Biochemist: What are we starting from?

Structural biologist: The target is a protein-tyrosine-phosphatase from Pleomorphomonas diazotrophica, possibly just one domain: MPTIGRDHLDRKPRRGENPLSQRGPRPLRSILFVCLGNICRSPTAEGLMLNHLAAAGLANRIRVDSAGTGGWHAGEPPDRRTIAAARKHGVDLMPLRARQVRTADFSDFDLIVGMDRQNVADLRRLAPKASWTSCAPEMDQAASG

The starting minibinder has 67 residues: MSSSSRSRWYESMLSAFRELLERFEVDDRLTRAILEILASMGDVFADVSSSLGGEADLFDEADEDWW

This is the structural model for those sequences.
Amino acid sequence: MPTIGRDHLDRKPRRGENPLSQRGPRPLRSILFVCLGNICRSPTAEGLMLNHLAAAGLANRIRVDSAGTGGWHAGEPPDRRTIAAARKHGVDLMPLRARQVRTADFSDFDLIVGMDRQNVADLRRLAPKASWTSCAPEMDQAASG
Amino acid sequence: MSSSSRSRWYESMLSAFRELLERFEVDDRLTRAILEILASMGDVFADVSSSLGGEADLFDEADEDWW
């Protein structure tokens, strides 16, 4: 599904001097947090993100999810100690279940956040080359091909 | 919090949130929520680390595999 040219119904305003550097901001609609097992770091980030978005009146604007680069814990709840710690901050992680990253995640989420450098490296290896997505570090931003 | 353990997840999330602020429409409410998440995660991870006997490195990537 090409993204360029999808807005032919609307006339675009004039762009800057270099069209290839034209990257306007767009609404953030979805975030995926990724760690290795999806039982500690990434479900915590998911739960806290949803909690703070709700407090800001943004809960229905942004989809938040988490996943693991590994699948060893698929179907399991988060680690009990992580659940207890998050509960002290008013966040219930008990309903969450671990899952592995899927290829579709790279098109379904606007931003994918790895919890460490190894997570990011694994995500880059799993990502389709042509997919629209952003895995944090700056190398994706600097790459022109 | 130890500089080495917090640096791994903290640096990764800061990098992602910087990219978020550069590429996406973000108002003051969303910006505040993003910054509060970093502090909240630090607090939660510190609590988990205390229950593991206080080593921040025990909470790191290897510990997630057996949790």
């Amino acid at each position: 599904m090409p993204t360029i040219g999808r807005d032919h119904l609307d006339r675009k305003p004039r762009r800057g001097e270099n069209p290839l550097s034209q990257r306007g901001p767009r609404p953030l609609r979805s975030i995926l947090f990724v760690c290795l097992g999806n039982i500690c770091r990434s479900p915590t980030a998911e739960g806290l993100m949803l909690n703070h978005l709700a407090a800001a009146g943004l809960a229905n604007r942004i989809r938040v999810d988490s996943a693991g680069t590994g699948g060893w814990h698929a179907g399991e709840p988060p680690d009990r100690r992580t659940i207890a710690a998050a509960r002290k901050h008013g966040v219930d992680l008990m309903p969450l279940r671990a899952r592995q990253v899927r290829t579709a995640d790279f098109s379904d989420f606007d931003l994918i956040v790895g919890m460490d450098r190894q997570n990011v490296a694994d995500l880059r290896r799993l990502a389709p080359k042509a997919s629209w997505t952003s895995c944090a570090p700056e190398m994706d931003q600097a790459a022109s091909g | 919090m130890s500089s080495s353990s917090r640096s791994r997840w903290y640096e990764s999330m800061l990098s992602a949130f910087r990219e978020l602020l550069e590429r996406f429409e973000v108002d003051d409410r969303l910006t505040r929520a993003i910054l509060e998440i970093l502090a909240s995660m630090g607090d939660v991870f510190a609590d988990v680390s205390s229950s593991l006997g206080g080593e921040a490195d025990l909470f790191d990537e290897a510990d997630e595999d057996w949790w």

Its first helix lies against the target's F33, L111 and V113, its second runs past target H52, L48 and H89, and the connecting loop meets target R26 and L28. The structures are computed, as is every verdict on whether binding rises, falls or holds.

Biochemist: What does the binder mutation E64V do to binding?

Structural biologist: Predicted binding weakens. In the binder's tail, E64 only grazes target L36, G37 and R41. Valine settles on target V113 instead, and the pose shifts, pulling binder M13 off target F33 and M115. The new hydrophobic contact apparently cannot repay that loss.

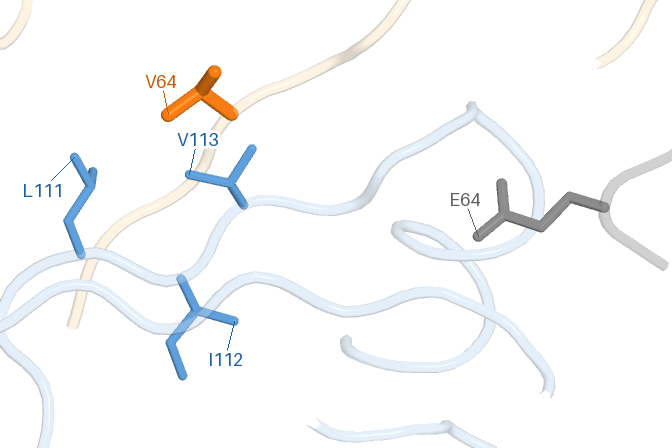
E64V near target L111, I112 and V113, with the old side chain gray, the new one orange and target residues blue. Throughout, dashed lines are the polar contacts of just the one model drawn; the text goes by what most predictions agree on, which may be fewer bonds.

Biochemist: How does S40Y compare with the running best?

Structural biologist: It falls far short in the prediction. In helix 2, serine touches target L48 and hydrogen-bonds to target H52. Tyrosine touches both but loses the hydrogen bond, and its ring may be too bulky here.

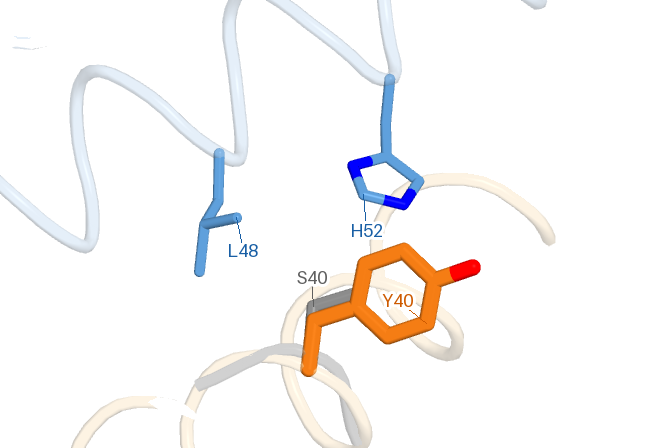
S40Y with target L48 and H52.

Biochemist: Is F24D with R29L a neutral change?

Structural biologist: No, it is predicted to be detrimental. The loop's F24 rests on target R26, L28 and D110, while R29 in helix 2 hydrogen-bonds to target A56's backbone. Neither replacement keeps a steady contact, and the binder sits differently. Either mutation could be responsible.

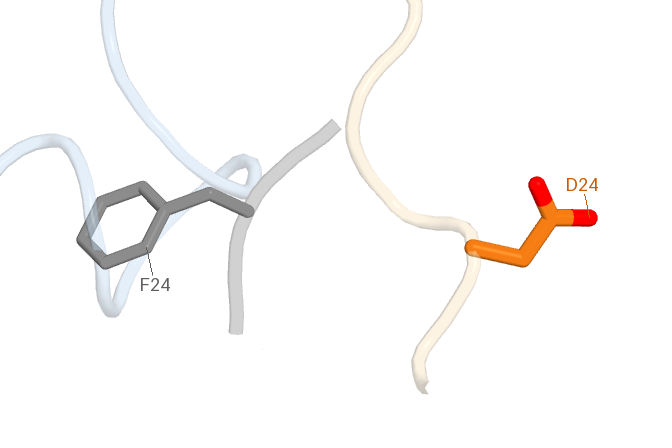
F24D, with no target residue close enough to draw.

Biochemist: Will W67G let the binder engage more strongly?

Structural biologist: No, less strongly, as modelled. The terminal tryptophan only brushes target I39 and H73, and glycine holds nothing. The pose shifts and binder M13 leaves target F33, though such faint original contacts hardly explain why.

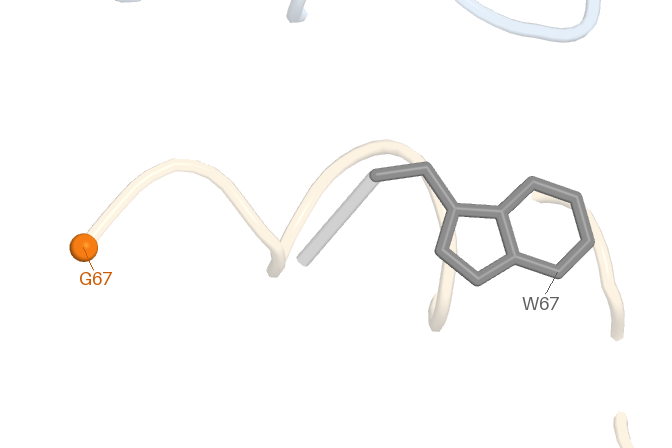
W67G, with no target residue within drawing range.

Biochemist: Does L20A make it a weaker binder?

Structural biologist: Stronger, in fact, by prediction, so this becomes the running best. In helix 1, leucine contacts target L28 and L111; alanine contacts target L111 and C135. The smaller side chain may let the helix reseat, since binder W9 now hydrogen-bonds to target M115's backbone and reaches target P137.

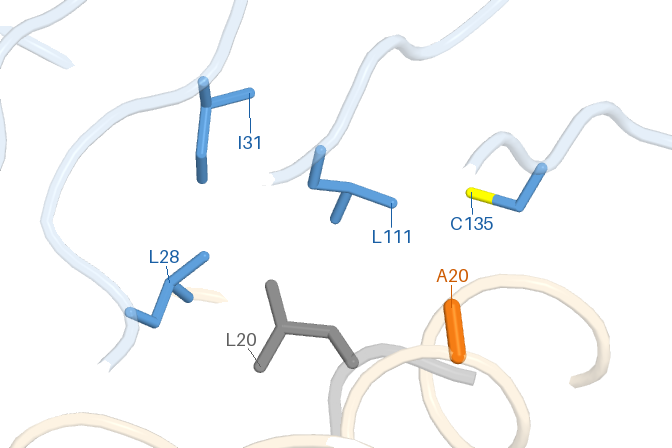
L20A among target L28, I31, L111 and C135.

Biochemist: What is the impact of M41E on that design?

Structural biologist: Computed binding drops sharply. This helix 2 methionine lies against target F33, A45 and L48. Glutamate abandons them to hydrogen-bond with target H52, and the pose shifts. That greasy patch probably cannot accommodate a charge.

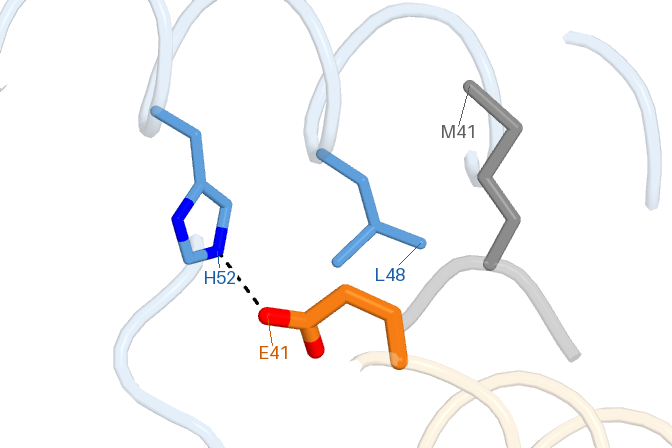
M41E beside target L48 and H52.

Biochemist: How does F17I measure up?

Structural biologist: Its predicted affinity is below the running best's. From helix 1, phenylalanine covers target L111, V113 and C135, whereas isoleucine just skims the last two. Hydrophobicity alone seems insufficient without the ring's reach.

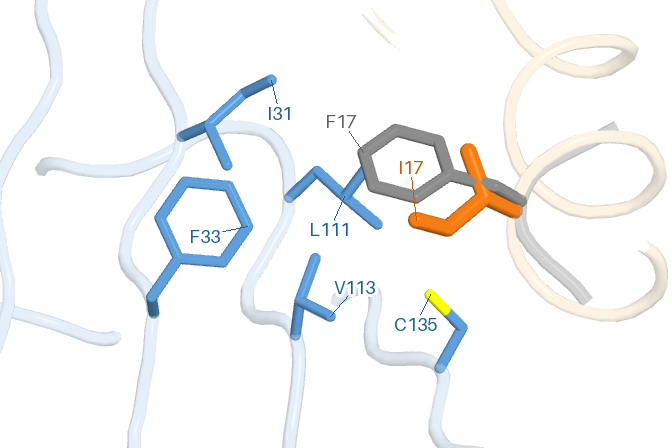
F17I with target I31, F33, L111, V113 and C135.

Biochemist: Is S40D with F45S neutral?

Structural biologist: No, the pair is predicted to be beneficial, and joins L20A in the running best. In helix 2, S40 has only been grazing target L48; aspartate sits against it and hydrogen-bonds to target H52, a suitable partner for a short carboxylate. F45S gives up contacts with target R41 and T44. As the pose shifts, binder W9 makes a backbone-to-backbone hydrogen bond with target M115, and binder S12 regains a bond to target G114's backbone. Neither mutation can be credited alone.

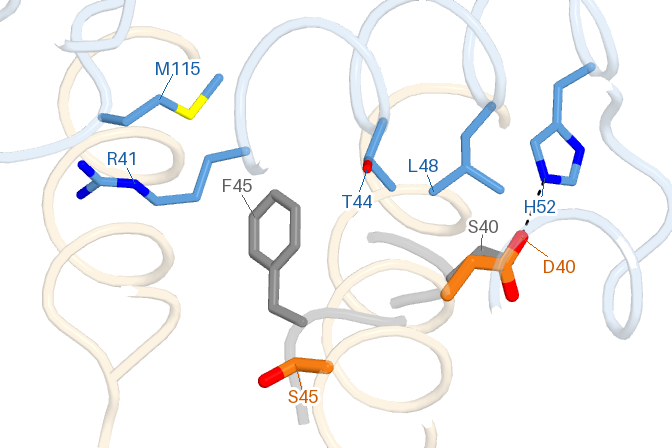
S40D and F45S with target R41, T44, L48, H52 and M115.

Biochemist: Will W9P with F17E strengthen engagement?

Structural biologist: No, modelled binding is much weaker. Both helix 1 positions let go: W9 of target R41 and M115, F17 of target F33 and L111. Proline cannot donate a backbone hydrogen bond and glutamate suits a nonpolar surface poorly, so both are suspects.

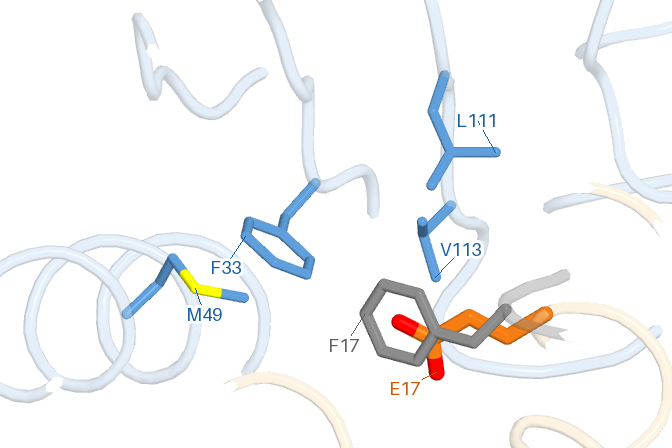
F17E with target F33, M49, L111 and V113.

Biochemist: Does M13F weaken the binder?

Structural biologist: Yes, greatly, according to the prediction. The helix 1 methionine fits against target F33, V113 and M115. Phenylalanine loses F33 and reaches target A136 and P137, while binder W9 and S12 lose their bonds to target M115 and G114. The rigid ring seems to displace the helix.

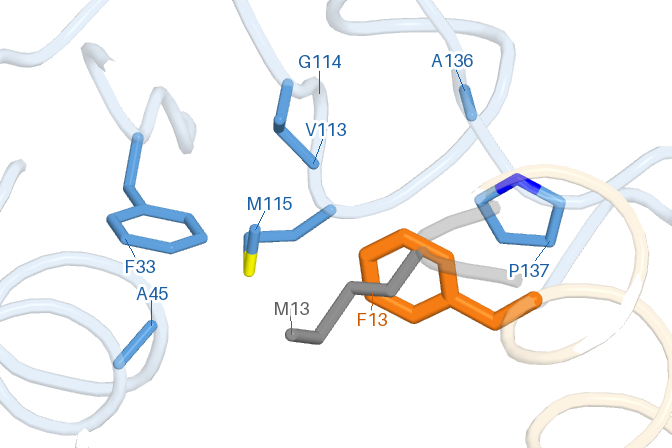
M13F with target F33, V113, M115, A136 and P137.

Biochemist: What happens when M13F comes with E36R?

Structural biologist: Predicted binding again falls steeply against the running best. Phenylalanine misses target F33, and the same hydrogen bonds disappear. In helix 2, arginine still touches target H52 but lacks glutamate's hydrogen bond to it. There is no rescue, and the arginine's own cost is unclear.

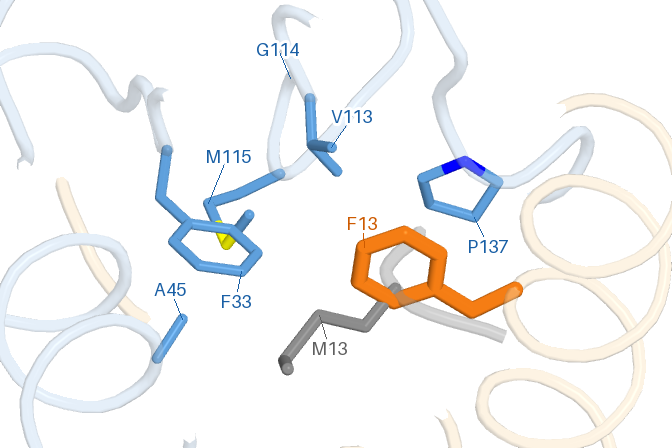
M13F with target F33, V113, M115 and P137.

Biochemist: How does S12R with M41E compare?

Structural biologist: It is predicted to trail the running best by far. No reliable pose emerges, so I can only describe what is replaced: a small serine bonded to target G114's backbone, and a methionine against target R41, T44, A45 and L48. M41E was already costly on an earlier design, so S12R's share is unknown.

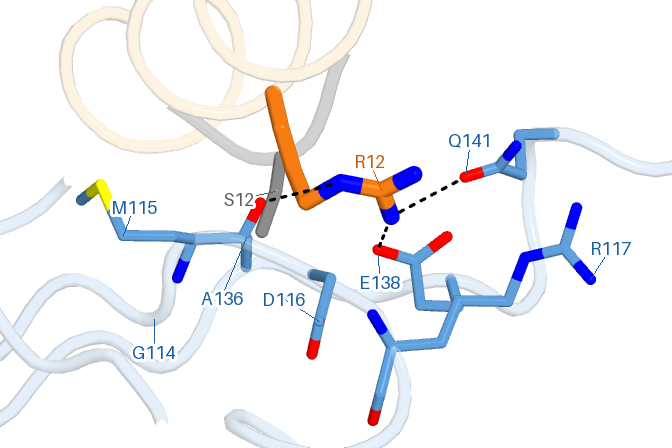
S12R near target G114, M115, D116 and E138.

Biochemist: Is F17E neutral on its own?

Structural biologist: No, it is computed to be highly detrimental, with no dependable placement of the binder. Swapping the ring on target F33 and L111 for a charge does great harm even without W9P. Together with F17I, that suggests a need for both size and hydrophobicity.

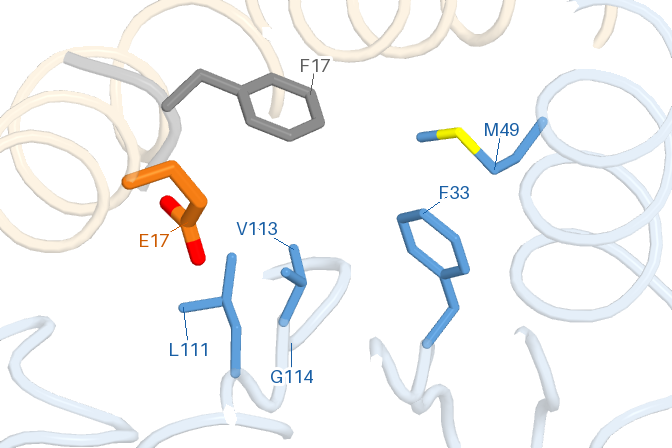
F17E near target F33, M49, L111, V113 and G114.

Biochemist: Will F24I give a tighter hold?

Structural biologist: No, a far looser one is expected, and the pose is uncertain. The loop's phenylalanine spans target R26, L28 and D110, and a shorter, branched side chain probably cannot replace that flat surface.

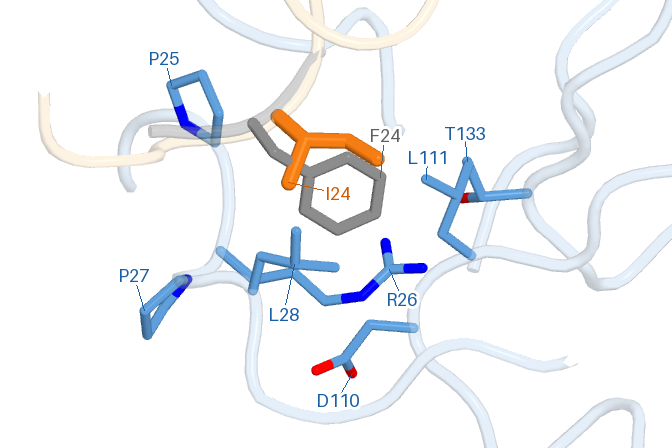
F24I near target R26, L28, D110 and L111.

Biochemist: Does E11D make a weaker binder?

Structural biologist: No, about equivalent in the prediction, and the running best stays. This helix 1 glutamate scarcely reaches target G145, and aspartate has no steady partner. The charge is preserved at what looks like a peripheral position.

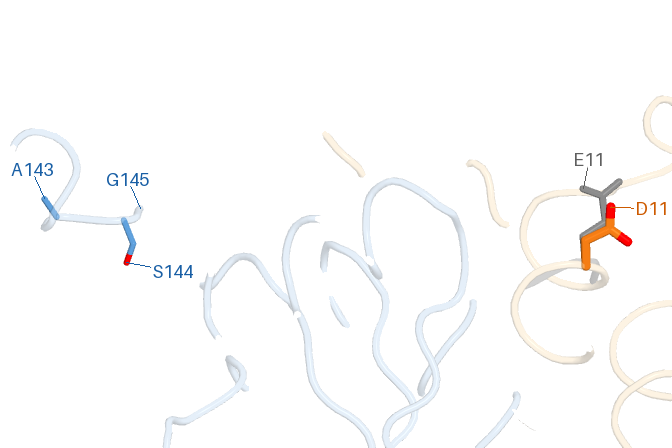
E11D near target A143, S144 and G145.

Biochemist: What is the effect of S12I?

Structural biologist: Modelled binding decreases greatly. Isoleucine still touches target M115 and D116, but has no hydroxyl to offer target G114's backbone. The pose shifts, and binder W9 loses its backbone bond to target M115. A small polar residue seems to fit this part of helix 1 better.

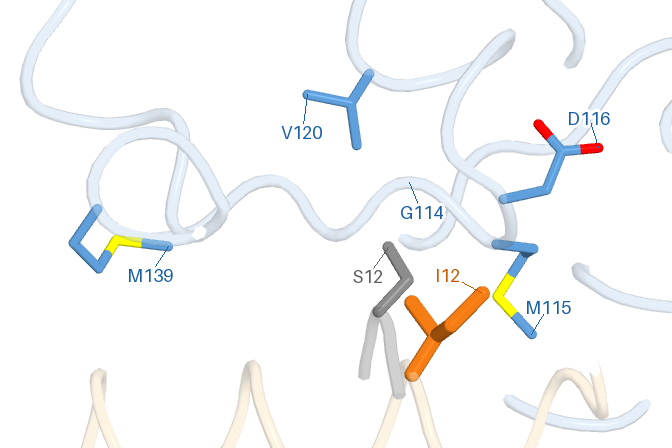
S12I with target G114, M115, D116, V120 and M139.

Biochemist: Where does I34Y stand against the running best?

Structural biologist: Far below it in predicted affinity, without a trustworthy pose. In helix 2, isoleucine makes only glancing contact with target M49, which doesn't explain so large a drop. Tyrosine might crowd the interface or disturb the binder's own fold.

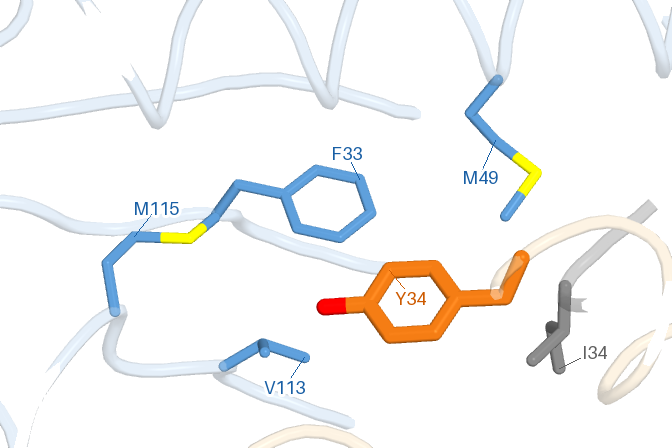
I34Y laid onto the running best's pose, near target F33, M49, V113 and M115.

Biochemist: Is W9M a neutral mutation?

Structural biologist: No, it is predicted to be very damaging. Tryptophan lies against target R41 and M115, with a backbone bond to the latter. Methionine merely brushes M115, and binder S12 slips off that residue too. The broad ring probably holds this end of helix 1 in place.

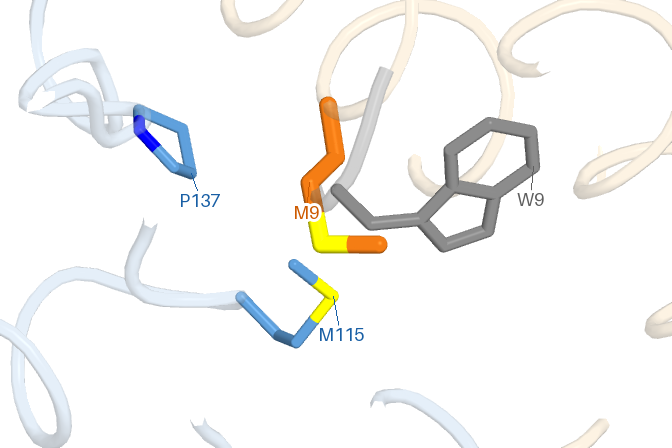
W9M beside target M115 and P137.

Biochemist: Which design comes out best overall?

Structural biologist: The one carrying L20A, S40D and F45S, which is predicted to bind better than the start and has a confidently modelled interface: MSSSSRSRWYESMLSAFREALERFEVDDRLTRAILEILADMGDVSADVSSSLGGEADLFDEADEDWW

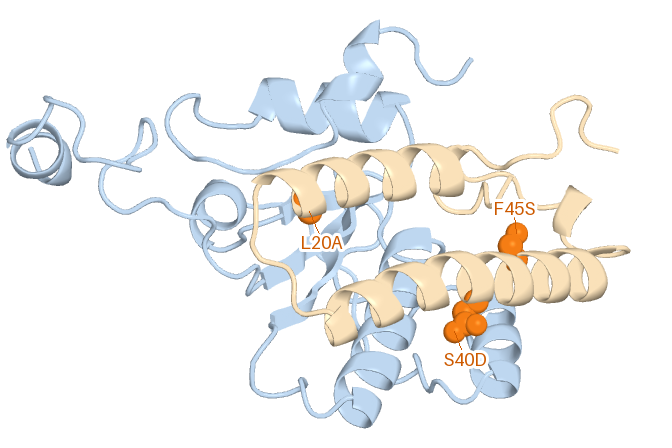
The final complex, with the target pale blue, the binder pale orange and side chains that differ from the start as orange spheres.

Biochemist: So what does this target want from a binder?

Structural biologist: The predictions favor well-fitted hydrophobic side chains on the target's F33, L111, V113 and M115. In the binder's first helix, that means tryptophan at 9, flexible methionine at 13 and phenylalanine at 17, with little alanine at 20 and serine at 12 to bond with the target's backbone. The loop does best with phenylalanine at 24, against target R26 and L28.

In the second helix, they favor methionine at 41 against target A45 and L48. Aspartate at 40 joins binder E36 in hydrogen-bonding to target H52, though its predicted benefit is seen only alongside serine at 45.

They argue against charges at binder positions 17 and 41, aromatic rings at 13, 34 and 40, isoleucine at 12, and smaller side chains at 9, 17 and 24. Even lightly touching residues deserve care: position 11 tolerates a conservative swap, but the tail mutations at 64 and 67 shift the pose and weaken predicted binding.